Client: An arginine on a target loop meets the nanobody's CDR1, CDR3 and framework all at once. The target is a nitroreductase family deazaflavin-dependent oxidoreductase from the Terrabacteria group.

Target sequence: MAQIPDDLAAANRKLIGEFRAAGRSLPGRPLLLLTTTGARTGTARTTPMMYVRLDDRLLVIASAAGSPRHPDWYHNLVANPDVTVEVDGEEYRATARPADDRDALFARIEERYPFFTDHQAGVDRRIPVVELIRA

Starting nanobody: QVQLVESGGGLVQAGGSLRLSCAASGFTLSSGITHWYRQAPGKEREWVAAIYSSGGDTHYADSVKGRFTISRDNAKNTVYLQMNSLKPEDTAVYYCNVLKIGPSGELVEYWGQGTQVTVSS

Modelled complex:
Amino acid sequence: MAQIPDDLAAANRKLIGEFRAAGRSLPGRPLLLLTTTGARTGTARTTPMMYVRLDDRLLVIASAAGSPRHPDWYHNLVANPDVTVEVDGEEYRATARPADDRDALFARIEERYPFFTDHQAGVDRRIPVVELIRA
Amino acid sequence: QVQLVESGGGLVQAGGSLRLSCAASGFTLSSGITHWYRQAPGKEREWVAAIYSSGGDTHYADSVKGRFTISRDNAKNTVYLQMNSLKPEDTAVYYCNVLKIGPSGELVEYWGQGTQVTVSS
């Protein structure tokens, strides 16, 4: 597939809408919405993403399915770590912090979701783990 | 290219069993989270079950817990829903759904077309 079609963007808007209409929680889905500030544009960017909770830490993984570059939302939060999180029926401001203990966290994440091992094996970059800390 | 095809639906008497299948092509099911949803006439779509990437991490709605079992066969790239002790209120179109991380770092969602289950009293 050379390009992601407009239908994918429409599908993401639909998922965001369903999540919000359901009160910011969808059963059986480890899903949050992360709103970052675009590093180049300065405009808000909302991304539906998978999360993992370990020891009460809320984590998101910048694997981008093993793409060779970090995803845009990672670049955005590095440029501006003030983000908005929508998860578990709540919406709140948070600080996004790439984890210093990334290797220990990533090993535990791989145990639960083995596909992250494949993602990491396919790239030279060290896939970041980002902690979302309630402001 | 990416397809999810459900099968195994039909008419069954209350107390009976059915096994639904969701066969995937164009991607590997273990690379994401597979869900079963259902939609009864005049009702909103409801979540039924999920199987996470590891295959041993399964989750169920309270209404089906203990009666339905979700499982995956990686060799056949297929997820199953074993439905036992069926009740008339289980009558619905059952949909397979896959949630996975996309190459741009956003979640990507795929839906099947659904398979009809009718439980007669």
């Amino acid at each position: 597939m050379a390009q992601i079609p407009d239908d994918l963007a429409a599908a993401n808007r639909k998922l965001i809408g369903e999540f919000r209409a359901a009160g910011r929680s969808l059963p059986g889905r480890p899903l949050l919405l992360l709103t970052t500030t675009g590093a180049r544009t300065g405009t808000a960017r909302t991304t539906p993403m998978m999360y993992v909770r370990l020891d009460d830490r809320l984590l998101v993984i910048a694997s981008a399915a093993g793409s060779p570059r970090h995803p845009d939302w990672y670049h955005n939060l590095v440029a501006n770590p003030d983000v908005t999180v929508e998860v578990d029926g709540e919406e709140y401001r948070a600080t996004a912090r790439p984890a210093d203990d990334r290797d220990a966290l990533f090993a535990r994440i791989e145990e639960r979701y083995p596909f992250f091992t494949d993602h990491q094996a396919g790239v030279d970059r060290r896939i970041p783990v980002v902690e979302l800390i309630r402001a | 290219q990416v397809q999810l095809v459900e099968s195994g639906g039909g008419l069954v008497q209350a107390g009976g069993s059915l096994r639904l299948s969701c066969a995937a092509s164009g991607f590997t099911l273990s690379s994401g989270i597979t869900h079963w949803y259902r939609q009864a006439p005049g009702k909103e779509r409801e979540w039924v079950a999920a199987i996470y990437s590891s295959g041993g991490d399964t989750h169920y709605a309270d209404s089906v817990k203990g009666r339905f079992t979700i499982s995956r066969d990686n060799a056949k790239n297929t997820v199953y829903l074993q439905m036992n002790s069926l009740k008339p209120e289980d009558t619905a179109v059952y949909y397979c759904n896959v949630l996975k991380i996309g190459p741009s770092g956003e979640l990507v969602e795929y839906w099947g077309q659904g398979t009809q289950v009718t439980v007669s009293s």

What surrounds that arginine?

Consultant: It is target Arg29, numbering sequentially along each chain. Binder Glu109 forms a salt bridge with it, Tyr37 hydrogen-bonds to it, and His35 and Leu99 rest against it. Elsewhere, CDR2 covers target Tyr113 and CDR3 runs along target Pro48 to Met50. All structures and binding effects here are computational judgments from a model of the interface, not measurements.

Client: What happens with binder Ser53 to Gly and Glu109 to Asp?

Consultant: Ser53 touches target Tyr113 and Phe115; Glu109 pairs with target Arg29 but sits near the like-charged Glu18. Predicted binding is about unchanged, so the start remains the baseline. Asp109 keeps the salt bridge and avoids Glu18, while Gly53 makes little contact. A gain and a loss may cancel.

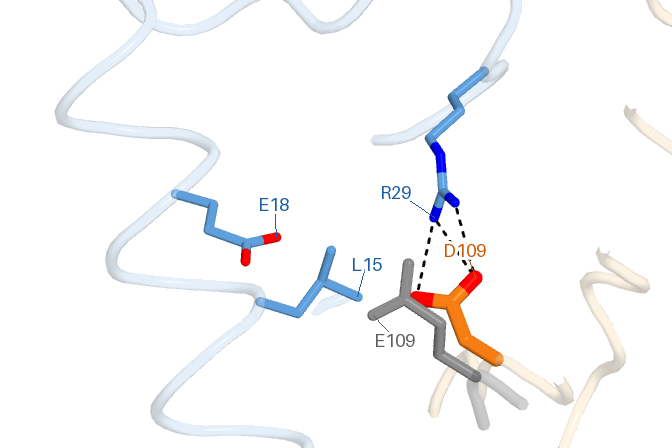
Binder Glu109 to Asp near target Glu18 and Arg29, with the old side chain gray, the new orange and target residues blue. Each close-up shows one of several predicted models, with close polar atoms joined by dashes; the discussion ignores those that don't recur across predictions.

Client: And binder Tyr52 to Ile with Glu109 to Asp?

Consultant: Tyr52 hydrogen-bonds to the target's Gly28 backbone and touches Pro30 and Tyr113; Glu109 pairs with target Arg29. This variant outperforms in silico and becomes the baseline. Ile52 keeps only the Tyr113 contact, Asp109 holds its salt bridge, and binder Trp111 gains a backbone hydrogen bond with target Gln3. Less repulsion from target Glu18 may help, but neither change is isolated.

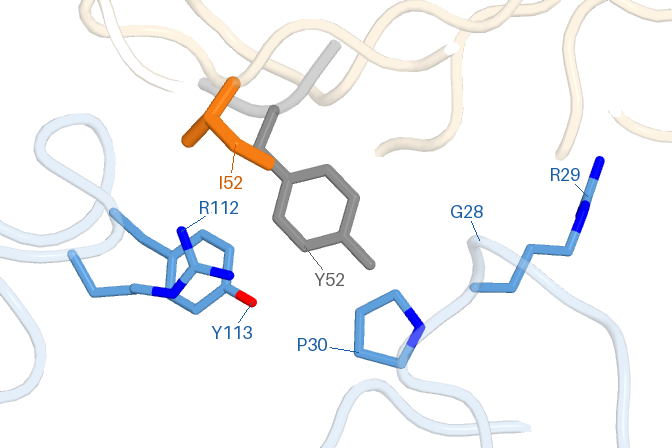
Binder Tyr52 to Ile, with target Gly28, Pro30 and Tyr113.

Client: What about binder Leu107 to Tyr and Asp109 to Glu?

Consultant: Leu107 nestles against target Leu31, Met49 and Met50, its backbone bonded to that of Pro48; Asp109 pairs with target Arg29. The predicted effect is strongly negative. Tyr107 touches more, including target Leu15 and Arg29, and Glu109 keeps the salt bridge, but binder Asn97 loses its hydrogen bond to Arg29. The larger residues may disturb that arginine's surroundings.

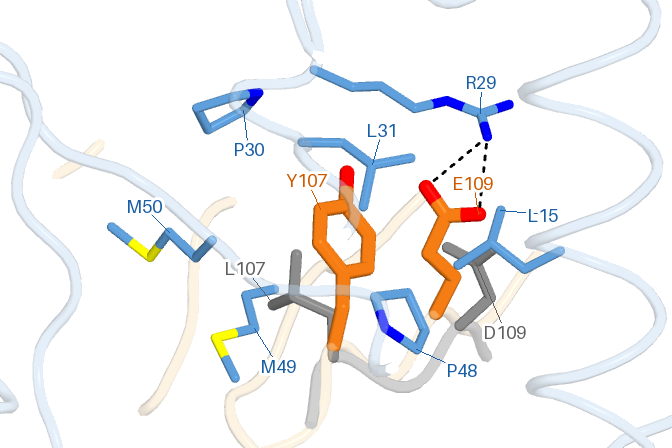
Binder Leu107 to Tyr and Asp109 to Glu, with target Leu15, Arg29, Leu31 and Met50.

Client: How do binder Ser54 to Ala and Leu107 to Phe fare?

Consultant: Ser54 only grazes target Pro114, while Leu107 occupies its hydrophobic patch. The variant is predicted to bind far worse, with no reliable placement on the target. Phenylalanine lacks tyrosine's hydroxyl, so bulk or shape is a plausible problem, though Ala54 may contribute.

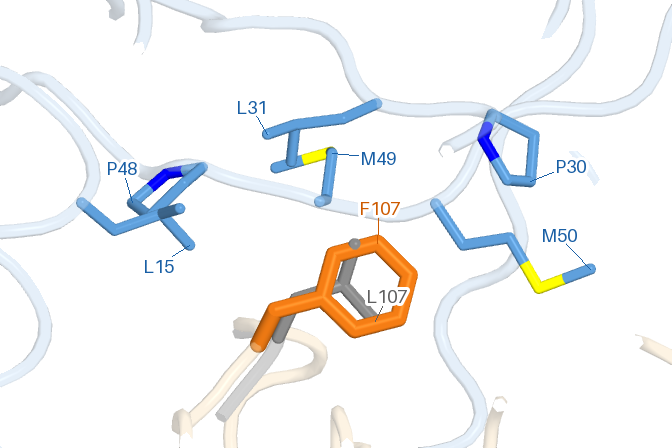
Binder Leu107 to Phe, with target Leu31, Met49 and Met50.

Client: And binder Ser31 to Glu with Glu106 to Asn?

Consultant: Ser31 brushes target Phe115; Glu106 hydrogen-bonds to target Asn12 and touches Thr47 and Pro48. The predicted effect is neutral, and the baseline stays. Glu31 remains marginal, and Asn106 keeps the hydrogen bond without the packing, suggesting that a charge at 106 is dispensable.

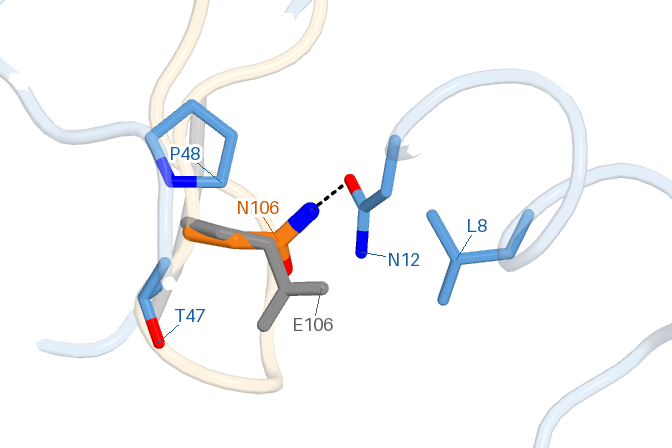
Binder Glu106 to Asn, with target Asn12, Thr47 and Pro48.

Client: What comes of binder Gly102 to Lys and Leu107 to Trp?

Consultant: Gly102 skims target Ala64 and Ala65; Leu107 sits against target Leu31, Met49 and Met50. The pair underperforms badly in silico, and its position is too uncertain to read contacts. Another large ring at 107 fits the crowding explanation, although losing glycine could also strain the loop.

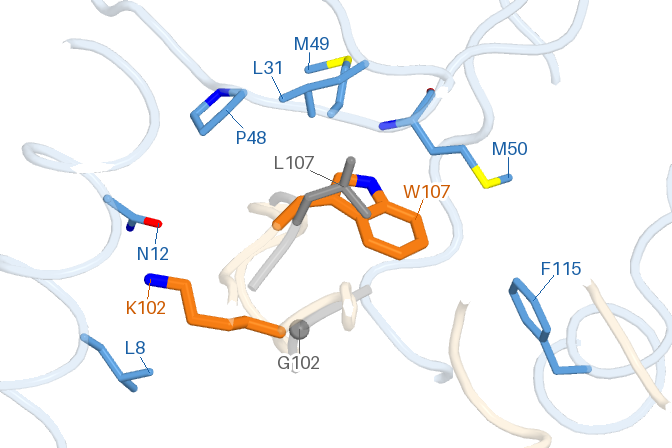
Binder Leu107 to Trp and Gly102 to Lys, with target Leu31, Met49, Met50 and Phe115.

Client: This round has binder Ser104 to Tyr and Gly105 to Val. What happens?

Consultant: Ser104 lightly touches target Leu8, Ala64, Pro71 and Trp73, and Gly105's backbone hydrogen-bonds to that tryptophan. The variant is predicted to bind worse. Tyr104 meets target Pro5 and Leu8, and Val105 meets target Leu8 and Asn12. Binder Glu106 takes over the bond to Trp73, while Leu107 loses its backbone bond with target Pro48. The added bulk probably shifts the loop.

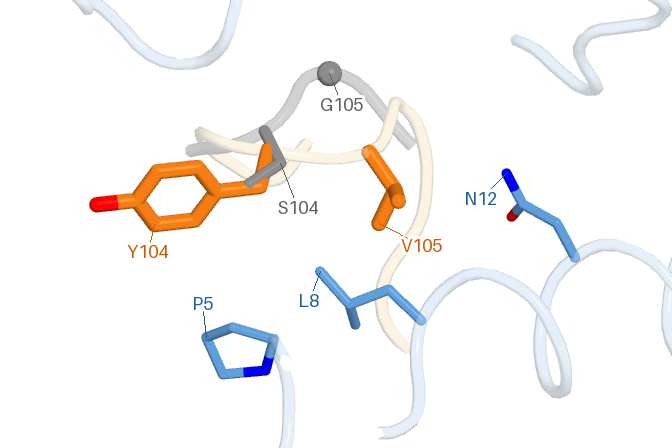
Binder Gly105 to Val and Ser104 to Tyr, with target Pro5, Leu8 and Asn12 and the old binder laid onto the new pose.

Client: What about binder Ile33 to Leu and Leu99 to Tyr?

Consultant: Ile33 rests on target Pro30 and Tyr113, and Leu99 on target Arg29. Here the predicted effect is negative. Leu33 trades Tyr113 for target Met50 and Phe115, Tyr99 still meets Arg29, and binder Val2 leaves target Ile4. The contacts offer no clear explanation.

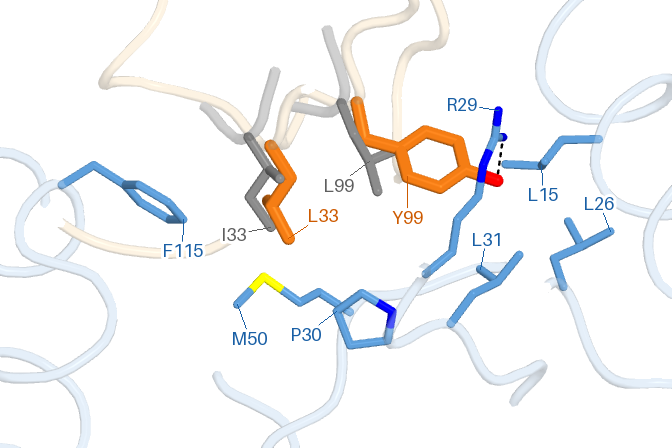
Binder Ile33 to Leu and Leu99 to Tyr, with target Arg29, Pro30, Met50 and Phe115.

Client: And binder Gly32 to Gln with Glu106 to Phe?

Consultant: Gly32 just reaches target Phe115; Glu106 bonds to target Asn12 beside Thr47 and Pro48. Predicted binding is far worse, and no dependable arrangement emerges. A phenylalanine side chain cannot make that hydrogen bond, and glutamine might distort CDR1; either could be responsible.

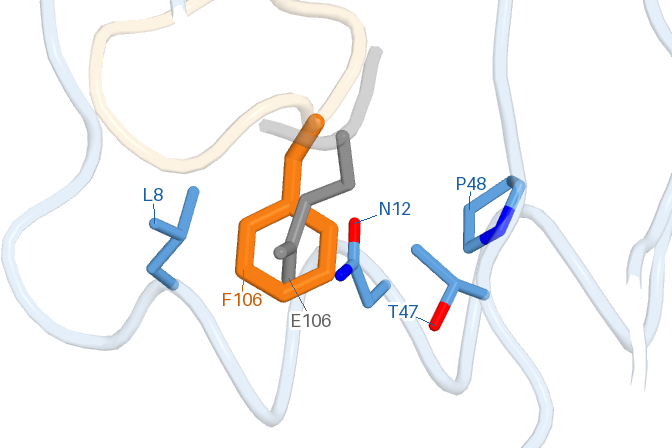
Binder Glu106 to Phe, with target Asn12, Thr47 and Pro48.

Client: How about binder Asp57 to Phe and Tyr110 to Glu?

Consultant: Asp57 forms a salt bridge with target Arg112, and Tyr110 leans on target Pro5. This variant underperforms by a wide margin in silico. Phe57 lies against target Glu111 and Arg112, while Glu110 finds no lasting partner. The new packing probably cannot repay the lost charge pair and proline contact.

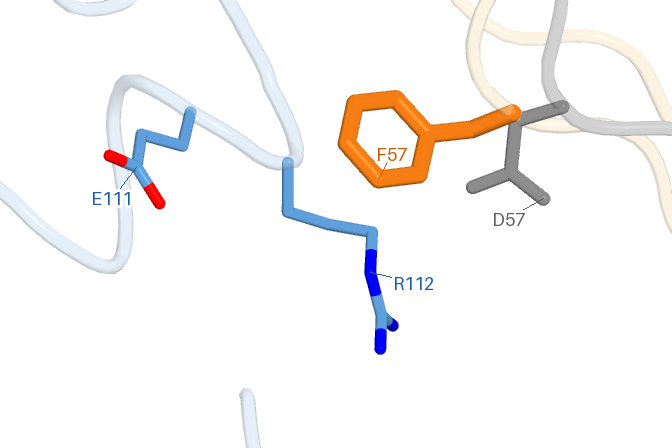
Binder Asp57 to Phe, with target Glu111 and Arg112.

Client: What happens with binder Ile52 to Tyr and Ser54 to Thr?

Consultant: Ile52 touches target Tyr113, and Ser54 hardly reaches target Pro114. The pair is predicted to bind better and joins Asp109 in the baseline. Tyr52 recovers target Pro30 and the Gly28 hydrogen bond, while Thr54 settles against target Arg112 and Pro114. Threonine's extra methyl plausibly improves the fit, but the two contributions cannot be separated.

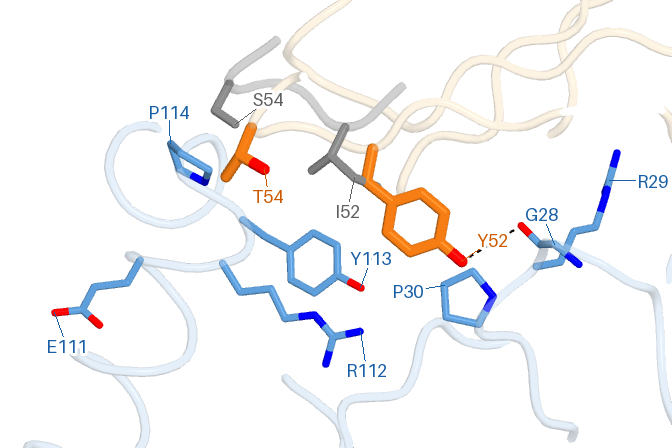
Binder Ile52 to Tyr and Ser54 to Thr, with target Gly28, Pro30, Arg112 and Pro114.

Client: And binder Tyr52 to Met with Asp57 to Val?

Consultant: Tyr52 links target Gly28, Pro30 and Tyr113; Asp57 has no persistent contact in this baseline. The predicted effect is strongly negative, with no trustworthy pose. Losing tyrosine's ring and hydroxyl may matter, yet Ile52 is tolerated earlier, so Val57 is also a suspect.

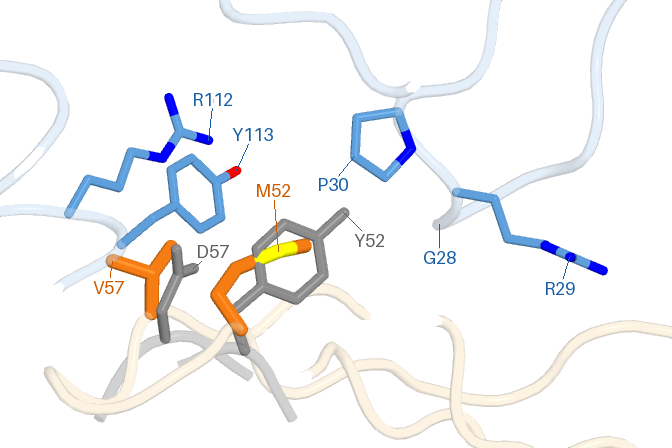
Binder Tyr52 to Met and Asp57 to Val, with target Gly28, Pro30, Arg112 and Tyr113.

Client: What about binder Ser31 to Thr and Tyr52 to Trp?

Consultant: Ser31 grazes target Phe115, and Tyr52 bonds to target Gly28. The variant is predicted to bind much worse. Thr31 stays peripheral, while Trp52 keeps target Pro30 and Tyr113 but loses the hydrogen bond. Since isoleucine also lacks that bond, tryptophan's bulk is the likelier cause.

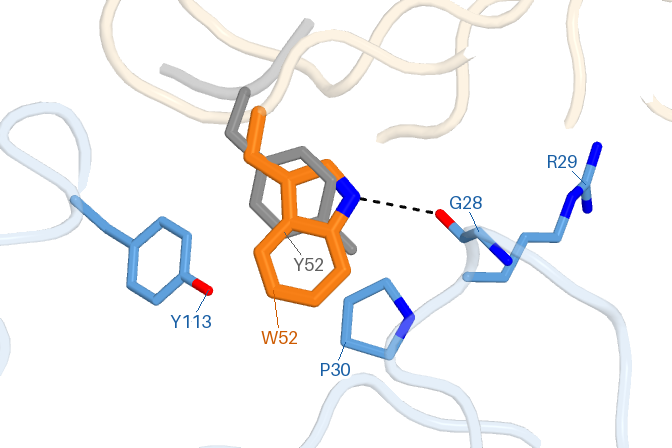
Binder Tyr52 to Trp, with target Gly28, Pro30 and Tyr113.

Client: How do binder Thr54 to Gln and Asp109 to Tyr fare?

Consultant: Thr54 touches target Arg112 and Pro114; Asp109 pairs with target Arg29 and, in this baseline, lies near Glu18. In silico the variant underperforms severely and cannot be placed with confidence. Removing the salt bridge is a likely cause, though the longer Gln54 may also fit poorly.

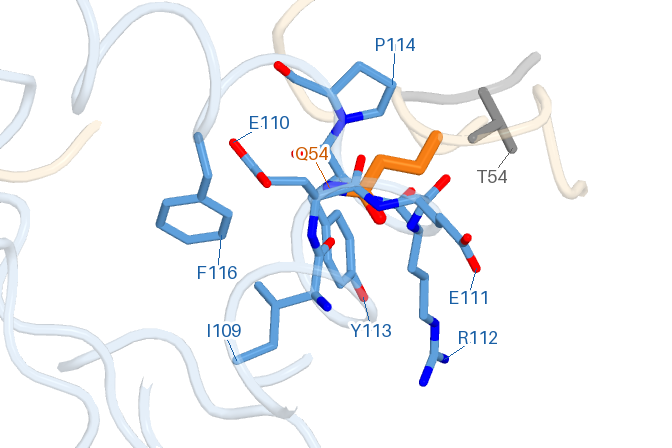
Binder Thr54 to Gln, with target Arg112, Tyr113 and Pro114 and the variant laid onto the earlier design's pose.

Client: And binder Gly102 to Arg with Asp109 to Gln?

Consultant: Gly102 brushes target Ala64 and Ala65, and Asp109 offsets the charge of target Arg29. Predicted binding is far worse, and the contacts are unresolved. Glutamine cannot form the salt bridge, and arginine may crowd the loop, so either change could explain it.

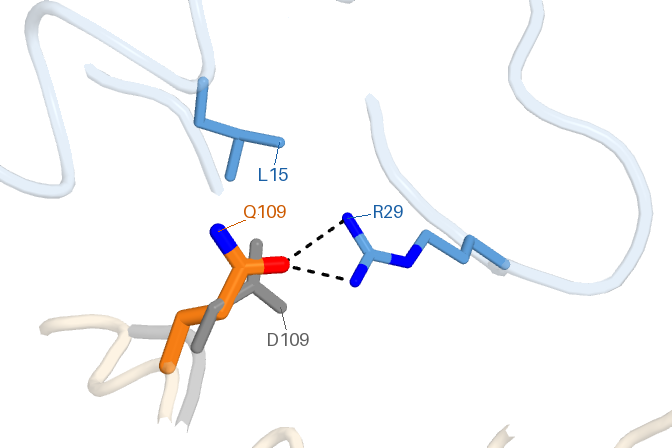
Binder Asp109 to Gln, with target Leu15 and Arg29.

Client: What comes of binder Ser53 to Gly and Gly55 to Pro?

Consultant: Ser53 rests on target Tyr113 and Phe115; Gly55 has no regular partner. The predicted effect is positive, and both changes enter the baseline. Gly53 only skims target Arg112 to Pro114, Pro55 makes no steady contact, and binder Ile33 regains target Tyr113. The contacts explain little; glycine and proline may together favor a suitable CDR2 turn.

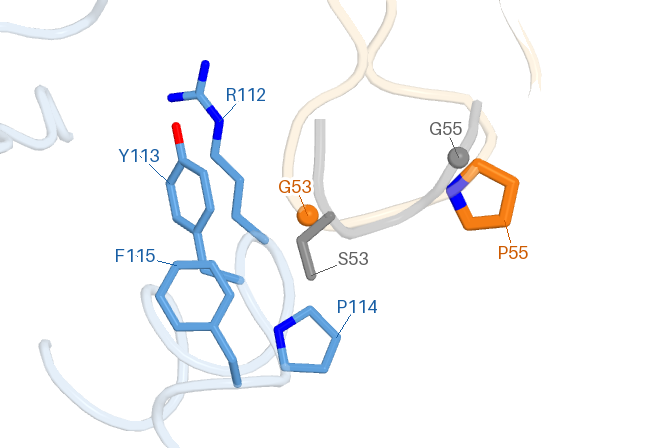
Binder Ser53 to Gly and Gly55 to Pro, with target Arg112, Tyr113, Pro114 and Phe115.

Client: Which design is best overall?

Consultant: That baseline, which differs from the start by Gly53, Thr54, Pro55 and Asp109. It is predicted to bind far better than the start, with a confidently modelled interface.

Its sequence: QVQLVESGGGLVQAGGSLRLSCAASGFTLSSGITHWYRQAPGKEREWVAAIYGTPGDTHYADSVKGRFTISRDNAKNTVYLQMNSLKPEDTAVYYCNVLKIGPSGELVDYWGQGTQVTVSS

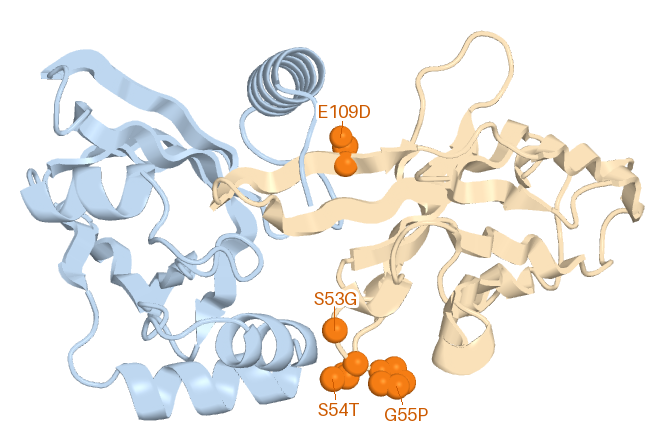
The whole final complex, with the target pale blue, the binder pale orange and side chains that differ from the start as orange spheres.

Client: So what does this target want from a binder?

Consultant: The changes come in pairs, so single-position lessons are inferences. The predictions favor an acid at binder position 109, aspartate in the best design, facing target Arg29, with binder His35, Tyr37, Asn97 and Leu99 around it. They favor leucine at 107 against target Leu31, Met49 and Met50, a polar residue at 106 near target Asn12, and a slim CDR3 whose backbone bonds to target Pro48, Ser67 and Trp73.

In CDR1 and CDR2, they favor Ile33 and Tyr52 over target Pro30 and Tyr113, Thr54 flanked by Gly53 and Pro55, and Asp57 facing target Arg112. They disfavor variants with binder aromatics at 106 or 107, tryptophan at 52, larger residues replacing Gly102 or Gly105, or no acid at 57 or 109. Extra contacts alone do not ensure better predicted binding.